# Reading a nanobody interface, one edit at a time

The target is a polyketide cyclase/dehydrase/lipid transport protein from Chitinophagaceae.

Target sequence: MYRIFLMLMLFTGAKVNAQMTAAQKFHWDADTAAVFSVKSLPVWDLIKETGKWNEISNGYVQSVTVMGDHPNQTRVVKFADGKERKDLVAQYQPEYKMIVLKLAAPLPAGIKEGVMAFYVTNKEAGGSELRITIVVKGEDVPKAALVEELKQEAAAYLKGVSARVSGK

Starting binder, a nanobody, numbered straight along its chain: QVQLQESGGGLVQAGGSLRLSCAASGTISDDIIMGWYRQAPGKQREWVAGIFFRSDERYADFVKGRFTISRDNAKNTVFLQMNSLKPEDTAVYYCNRRELYGPDEDTPWGKGTQVTVSS

The two are predicted to dock like this:
Amino acid sequence: MYRIFLMLMLFTGAKVNAQMTAAQKFHWDADTAAVFSVKSLPVWDLIKETGKWNEISNGYVQSVTVMGDHPNQTRVVKFADGKERKDLVAQYQPEYKMIVLKLAAPLPAGIKEGVMAFYVTNKEAGGSELRITIVVKGEDVPKAALVEELKQEAAAYLKGVSARVSGK
Amino acid sequence: QVQLQESGGGLVQAGGSLRLSCAASGTISDDIIMGWYRQAPGKQREWVAGIFFRSDERYADFVKGRFTISRDNAKNTVFLQMNSLKPEDTAVYYCNRRELYGPDEDTPWGKGTQVTVSS
Repeated sequence: MYRIFLMLMLFTGAKVNAQMTAAQKFHWDADTAAVFSVKSLPVWDLIKETGKWNEISNGYVQSVTVMGDHPNQTRVVKFADGKERKDLVAQYQPEYKMIVLKLAAPLPAGIKEGVMAFYVTNKEAGGSELRITIVVKGEDVPKAALVEELKQEAAAYLKGVSARVSGK
Repeated sequence: QVQLQESGGGLVQAGGSLRLSCAASGTISDDIIMGWYRQAPGKQREWVAGIFFRSDERYADFVKGRFTISRDNAKNTVFLQMNSLKPEDTAVYYCNRRELYGPDEDTPWGKGTQVTVSS
């Protein structure tokens, strides 16, 4: 698993051991991130408002309607192309600056589960990172299609958050 | 049901160190969030530290670099190395397990391990 621009740049390989090997065995269907000059709290303040994700989606999401409170909050997401999706805020963990979304029924044919995890980290050198991971369970062809769709949505959030924290 | 067993607490002087352990009866993998919480008498339980994806460590602000969380997936064990201990760190310490991609079900809290820091 590599972040495109940073993880290969980790310079402290002197402590690499069996734990690094074990961590690399977990397989994400997609793993993408953006890095920011601000600390993690401003980034978390944007994503913690799960009903306002249209505002951080670079135009990809038209609106979000939330039902209920955490835990168990559900959402109806209307995308710019007119499609809708229901999802569950399956985990809302402010201590970890983390949100896990599970796609709610009805799922696309051949899909058993779709999950997007969002989490924000302070970086040791300064700044922060928003990382989005995707896990999909299902038949190979519909799984590949859903993974690609969720990757596009994730990229839109990374762009939207980037614009918001830079003041653009 | 995964069971959690905390150990390693004790009495220590201010400025001292302790290493807490949490043994889990089930698999700890990268999609599992392991955390430490503490509760002092008369106070609510508060989050101390957490670890997921092996390398993603998180700490409460009051830790200020004094504690380090780690895990050994082969042994199903999570550790909390506590250095520069202060009397304010006196509490019962609990570990916690949560599945990231599985059912949203918390493991029941155990008995914890007492940490007492004398002035």

Both the structures and the binding outcomes here are computed from models of the complex, not measured.

## CDR3 over the target's strands

Q: The first edit is L to F at position 100 of the binder. In the parent, meaning the best design so far, L100 sits against the target's M98 and A117, and its backbone H-bonds to the target's Q91. Can the L100F mutant out-bind the parent?

A: Yes, it is predicted to, and F100 is carried forward. F100 keeps all of those contacts and adds one with the target's Y119. The likely reason is size: a larger, aromatic side chain covers more of this mostly nonpolar patch.

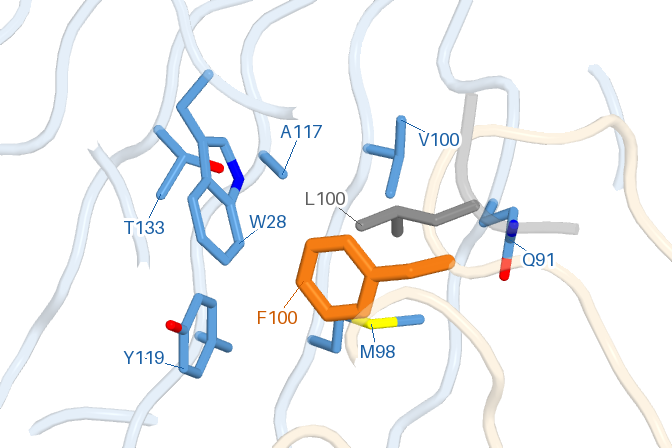
L to F at position 100, with the old side chain gray, the new one orange and the target's residues, including Q91, M98, A117 and Y119, in blue. Only one of the repeated predictions is pictured each time, with dashes for its possible hydrogen bonds; the description keeps to bonds found in a majority of the models.

Q: Next, G to E at position 102 of the binder. G102 has no side chain to offer, but its backbone H-bonds to the target's Q91. How would this edit change the binder's engagement with the target?

A: It weakens engagement greatly, by prediction, so G102 stays. E102 keeps the backbone H-bond and gains a salt bridge with the target's K102, but it also lies near the target's E113, a like charge. Nearby, the binder's Y101 loses contact with the target's W28 and A117. Perhaps the new charge and bulk disturb the loop by more than the salt bridge repays.

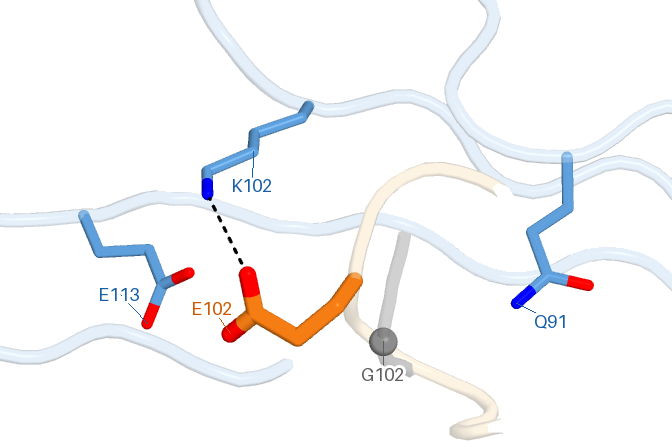
G to E at position 102, shown with the target's Q91, K102 and E113.

## CDR2 against Y96 and Y119

Q: Now F to Y at position 52 of the binder. F52 rests against two target tyrosines, Y96 and Y119. I was wondering whether you might tell me if this edit makes the binder a weaker one.

A: Yes, a weaker binder, the model predicts, and F52 stays. Y52 touches the same two tyrosines, so its own contacts don't explain the drop. The binder's D104 does lose an H-bond to the target's Q93. One possible cost is the added hydroxyl, a polar group in a greasy spot.

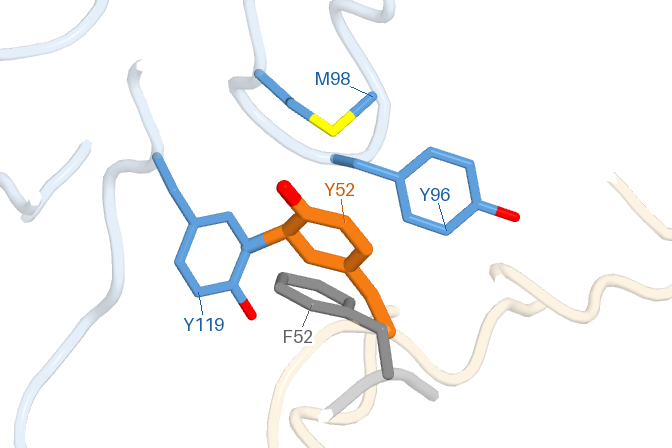
F to Y at position 52, shown with the target's Y96, M98 and Y119.

Q: The same position again, with a partner: F to L at position 52 and P to N at position 103. F52 lies on the target's Y96 and Y119, while P103 only grazes the target's A90 and Q91. Where does this double mutant land relative to the parent?

A: Above it, by prediction, and both edits are carried forward. L52 still covers Y96 and Y119, and N103 now H-bonds to the target's K102. The binder's Y37 also gains an H-bond to the target's E95, though F53 leaves W28. A nonpolar side chain at 52 and a polar one at 103 both seem to suit their surroundings, but the two edits came together, so the gain can't be divided between them.

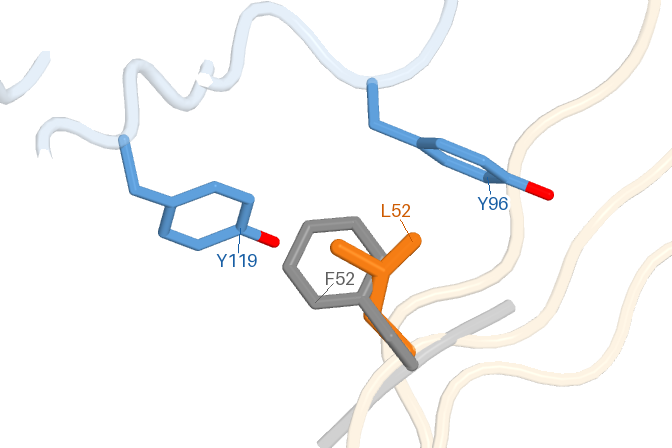
F to L at position 52, shown with the target's Y96 and Y119.

## CDR1 and CDR3 together

Q: Take D to V at position 30 with G to N at position 102. D30 brushes the target's Q24 and K25, and G102 holds its backbone H-bond to Q91. Rate the pair: helps, hurts, or neutral?

A: Hurts, and badly, according to the prediction; the parent stands. V30 gains contact with the target's Q24 and F26, yet N102 merely skims Q91, its backbone H-bond gone. The binder's N103 also loses its H-bond to K102. A side chain at 102 may again be unsettling the loop, though the change at 30 could share the blame.

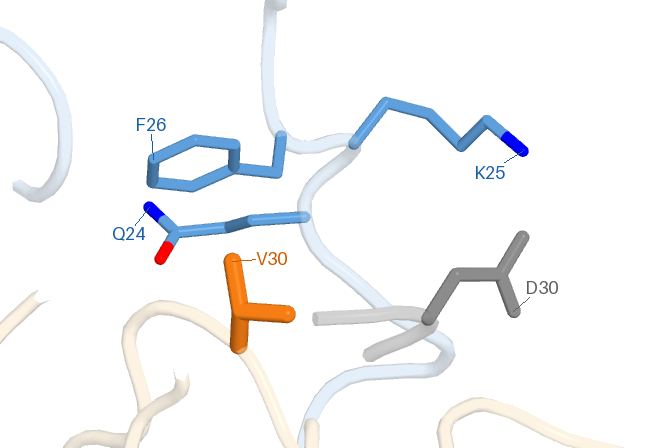
D to V at position 30, with the old binder laid onto the new pose, near the target's Q24, K25 and F26.

Q: Two trims: I to V at position 33 and R to S at position 98. I33 sits against the target's Y96 and M98. R98 lies along the target's Q91 and Q93 and H-bonds to Q91. Can this double mutant out-bind the parent?

A: No, it is predicted to fall far short, and neither edit is kept. The model finds no reliable placement for the mutant, so there are no new contacts to read. Both edits remove bulk, and the second also removes a charge and its H-bonding reach. Which one matters more is unknown.

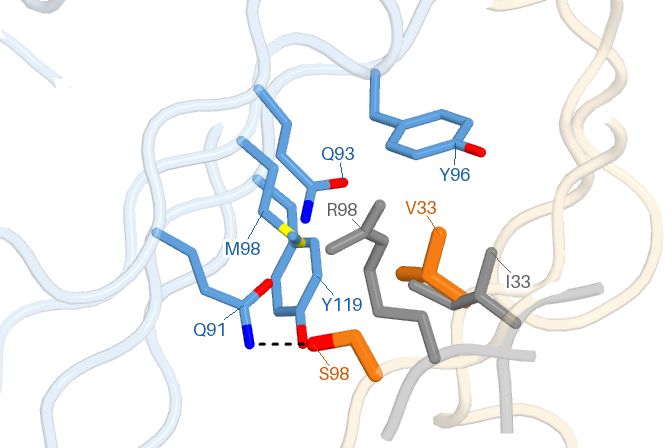
I to V at position 33 and R to S at position 98, shown with target residues including Q91, Q93, Y96 and M98.

## R58 and the outer part of CDR3

Q: Consider R to M at position 58 with N to Q at position 103. The side chain of R58 H-bonds to the backbone of the target's Y96 and V120 and to Y119, although the like-charged K97 is close. N103 H-bonds to the target's K102. How would these edits change engagement?

A: They weaken it, by prediction, and the parent stays. M58 keeps only a contact with Y96, while Q103 turns to the target's L88 and A90 and gives up K102. The plainest reading is that methionine can't replace arginine's H-bonds, but the edit at 103 may contribute.

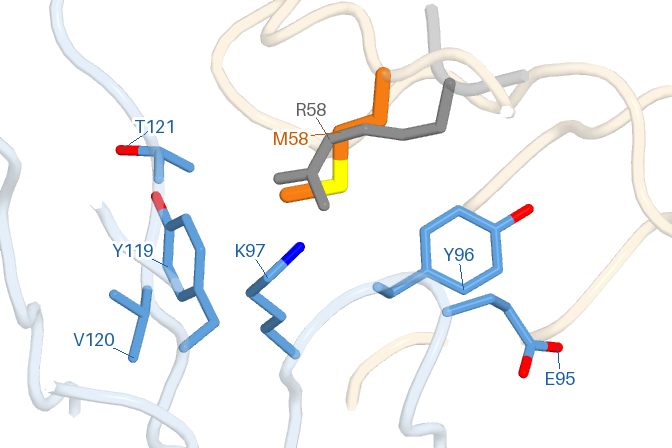
R to M at position 58, shown with target residues including Y96, K97, Y119 and V120.

Q: Next come D to Y at position 31 and D to R at position 104. D31 rests on the target's F26. D104 touches P71 and Q91, H-bonds to Q93, and shares a backbone-to-backbone H-bond with A90. I was wondering whether you might tell me if this makes a weaker binder.

A: Yes, a weaker one, the model expects, so both aspartates remain. Y31 does find new partners: its side chain H-bonds to the backbone of the target's H27 and it lies against W28. R104, however, keeps only a contact with A90, and the binder's Y101 and N103 both lose H-bonds to K102. Reversing the charge at 104 is a plausible cause, not a proven one.

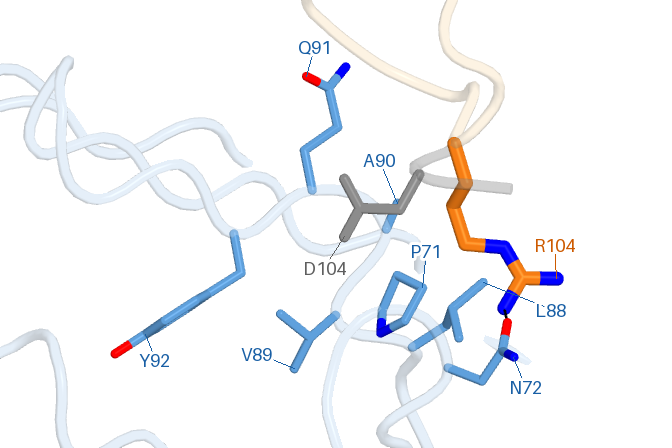
D to R at position 104, shown with target residues including P71, A90 and Q91.

Q: What of D to Q at position 30 with E to F at position 105? D30 brushes the target's Q24 and K25, and E105 barely meets N72. Where does this mutant land relative to the parent?

A: Below it, by prediction, and neither edit is kept. Both new side chains make firmer local contacts, Q30 with Q24 and F105 with N72. Elsewhere the binder's R98 leaves Q91, Y101 leaves F26 and D104 leaves P71. The local gains apparently don't pay for those losses, and the contacts don't show which edit causes them.

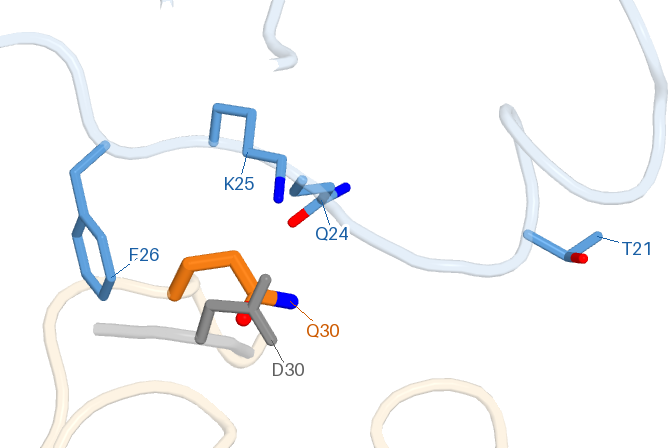
D to Q at position 30, shown with the target's T21, Q24, K25 and F26.

Q: Now R to T at position 98 with G to W at position 102. R98 H-bonds to the target's Q91 and lies along Q91 and Q93; G102 has its backbone H-bond to Q91. Rate the pair: helps, hurts, or neutral?

A: Hurts, the prediction says, and the parent stands. T98 hardly reaches Q91 and Q93. W102 covers the target's E113, V115, V135 and K137, but its backbone H-bond is gone, and so are the H-bonds from the binder's Y101 and N103 to K102. Tryptophan's bulk may push the loop out of place, while threonine is too short to stand in for arginine; the two effects can't be separated.

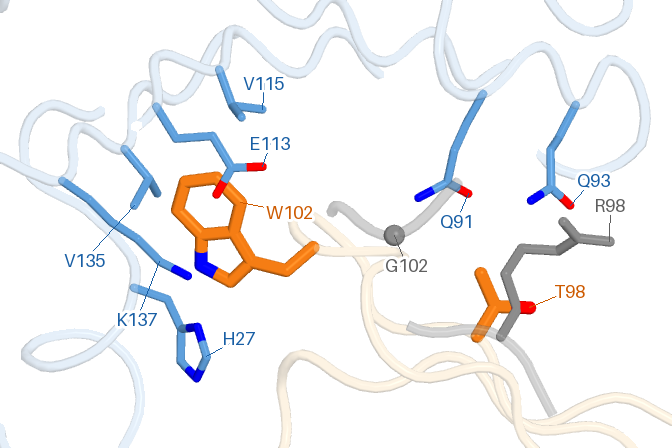
G to W at position 102 and R to T at position 98, shown with target residues including Q91, Q93, E113 and V135.

## CDR1 and the middle of CDR3

Q: A single edit, S to E at position 29. S29 makes no lasting contact with the target. Can this mutant out-bind the parent?

A: No, it roughly ties, by prediction, and S29 stays for now. E29 only skims the target's K25. The charges are opposite, but so slight a contact probably adds little.

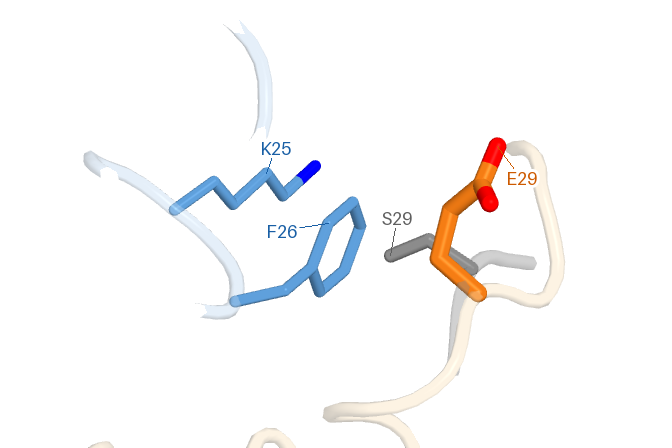
S to E at position 29, shown with the target's K25 and F26.

Q: Try I to L at position 33 with G to S at position 102. I33 sits on the target's Y96 and M98, and G102's backbone H-bonds to Q91. How would these edits change engagement?

A: They weaken it, the model predicts, and the parent is kept. Oddly, L33 and S102 preserve every contact just named. The losses lie elsewhere: the binder's L52 leaves Y96, R98 no longer rests on Q91, and Y37 drops its H-bond to E95. The contacts at the edited positions don't explain the result.

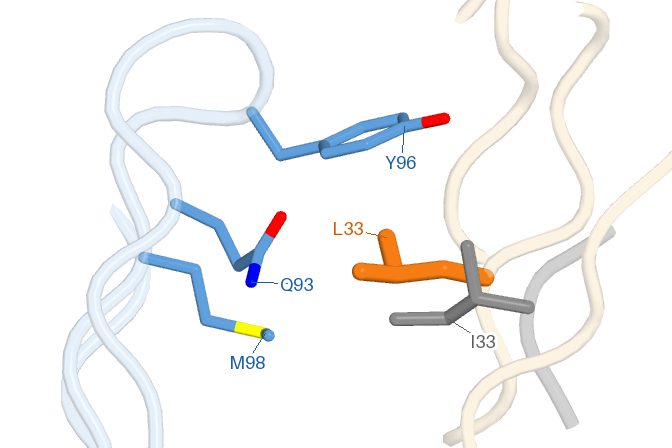
I to L at position 33, shown with the target's Q93, Y96 and M98.

Q: Here are R to N at position 98 and F to D at position 100. R98 engages the target's Q91 and Q93, and F100 covers M98, A117 and Y119. I was wondering whether you might tell me if this pair makes a weaker binder.

A: Yes, far weaker by prediction, and both parent residues stay. The model can't place this mutant dependably, so its contacts are unknown. Aspartate would put a charge where a nonpolar ring was covering nonpolar neighbors, which is a likely problem, but the loss of R98 may matter too.

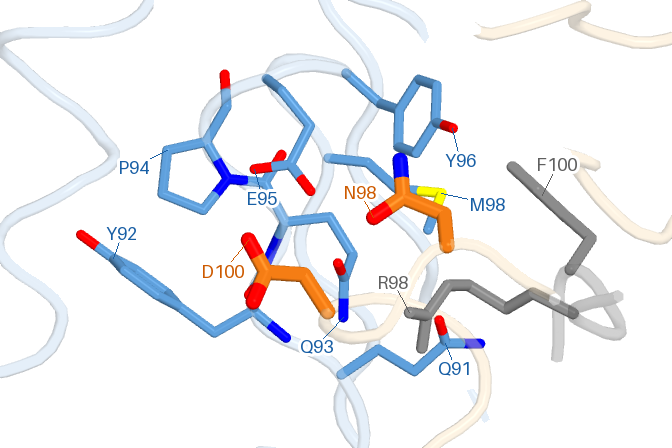
F to D at position 100 and R to N at position 98, laid onto the earlier design's pose, near target residues including Q91, Q93 and M98.

## CDR2 and CDR3 side by side

Q: Consider F to L at position 53 with R to I at position 58. F53 rests on the target's Y119, and R58 makes its H-bonds to Y119 and to the backbone of Y96 and V120. Where does this mutant land relative to the parent?

A: Below it, by prediction, so neither edit is carried forward. L53 touches both W28 and Y119, but I58 keeps only Y96. As with methionine, a nonpolar side chain at 58 can't form the arginine's H-bonds, and that is the likelier cost. Being rid of the like charge near K97 doesn't appear to make up for it.

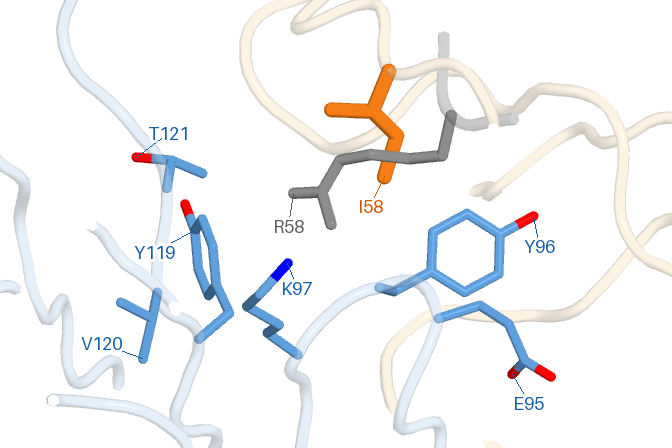
R to I at position 58, shown with target residues including Y96, K97, Y119 and V120.

Q: One edit alone, R to Y at position 98. R98 H-bonds to the target's Q91 and lies along Q91 and Q93. Rate it: helps, hurts, or neutral?

A: Hurts, and by a wide margin in the prediction; R98 stays. Y98 meets Q93 and Y96 instead, and the whole binder shifts. The backbone H-bonds from F100 to Q91 and from Y101 to K102 disappear. An aromatic ring apparently doesn't replace a long, charged side chain beside these two glutamines.

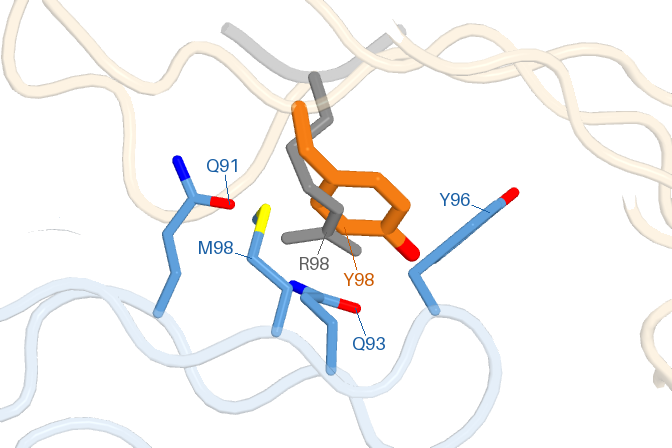
R to Y at position 98, shown with the target's Q91, Q93, Y96 and M98.

Q: Position 58 returns, with R to M there and D to V at position 104. R58 has its three H-bonds, to Y119 and to the backbone of Y96 and V120. D104 H-bonds to Q93 and to the backbone of A90, and touches P71 and Q91. Can this mutant out-bind the parent?

A: No, it is predicted to fall short, and the parent stands. M58 contacts Y96 and T121, and V104 keeps only Q91. Two polar side chains give way to nonpolar ones that can't form their H-bonds, which probably explains at least part of the loss.

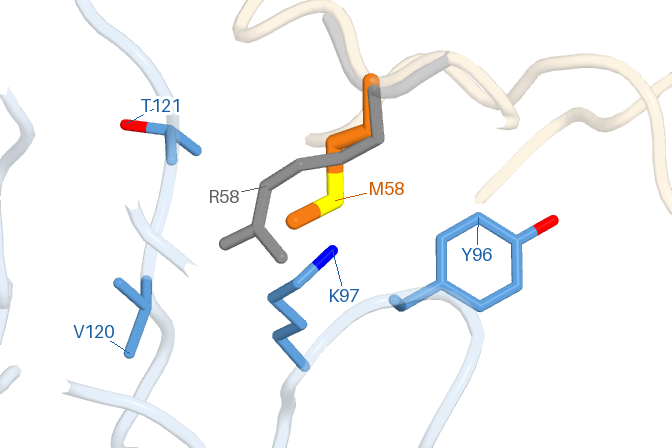
R to M at position 58, with the old binder laid onto the new pose, near the target's Y96, K97, V120 and T121.

## The CDR1 rim

Q: Finally, S to E at position 29 with D to E at position 31. S29 has no lasting contact with the target, and D31 rests on F26. How would these edits change engagement?

A: They strengthen it, by prediction, and both are carried forward. E31 stays on F26 and its side chain now H-bonds to that residue's backbone. E29 still has no lasting contact. Since S to E at 29 alone roughly ties, the longer acid at 31 is the likelier source of the gain, though the two may work together.

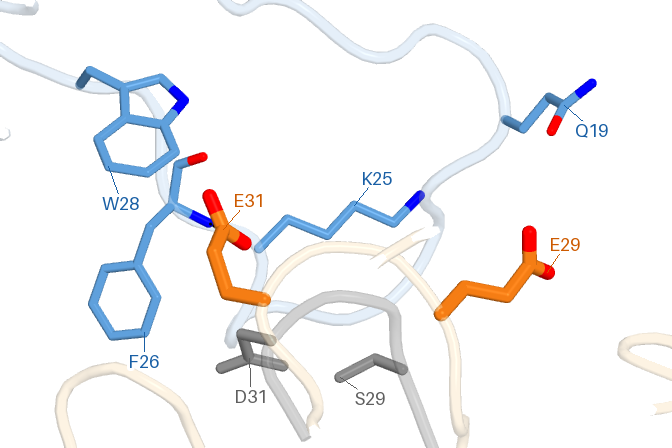
D to E at position 31 and S to E at position 29, shown with the target's Q19, K25, F26 and W28.

## The final design and what this target wants

This last mutant is the overall best, predicted to be far better than the start, with moderate confidence in its modelled interface. It carries E29, E31, L52, F100 and N103.

Final binder sequence: QVQLQESGGGLVQAGGSLRLSCAASGTIEDEIIMGWYRQAPGKQREWVAGILFRSDERYADFVKGRFTISRDNAKNTVFLQMNSLKPEDTAVYYCNRREFYGNDEDTPWGKGTQVTVSS

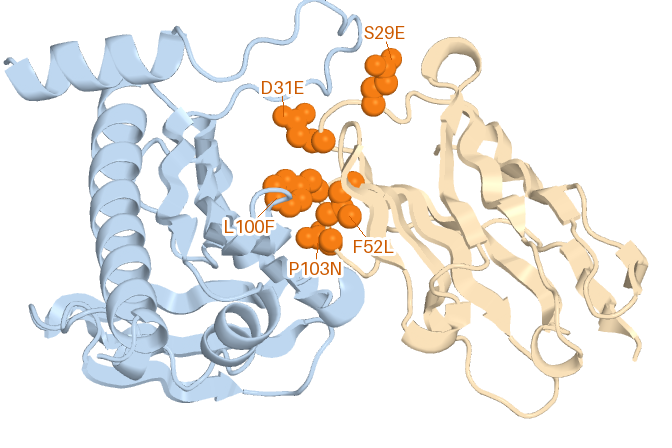
The whole final complex, target pale blue and binder pale orange, with side chains that differ from the start as orange spheres.

The predictions favor a nonpolar center with polar contacts around it. At position 100, a large aromatic side chain suits the target's M98, A117 and Y119. At 52, leucine works over Y96 and Y119, and a tyrosine there is best avoided. I33 is worth keeping, although its replacements were tried only alongside other edits.

Around that center, keep R98 beside Q91 and Q93: tyrosine alone costs a great deal, and every paired replacement also loses. Keep R58 for its H-bonds to Y119 and to the backbone of Y96 and V120; nonpolar substitutes lose each time, always in company. D104 looks valuable for similar reasons, with the same doubt. Asparagine at 103 can reach K102, and glutamate at 31 can reach the backbone of F26.

Leave G102 as glycine. Glutamate alone is very costly there, and asparagine, tryptophan and serine all appear in losing pairs. Above all, a new contact is not a gain in itself: several losing mutants make one while older contacts slip away.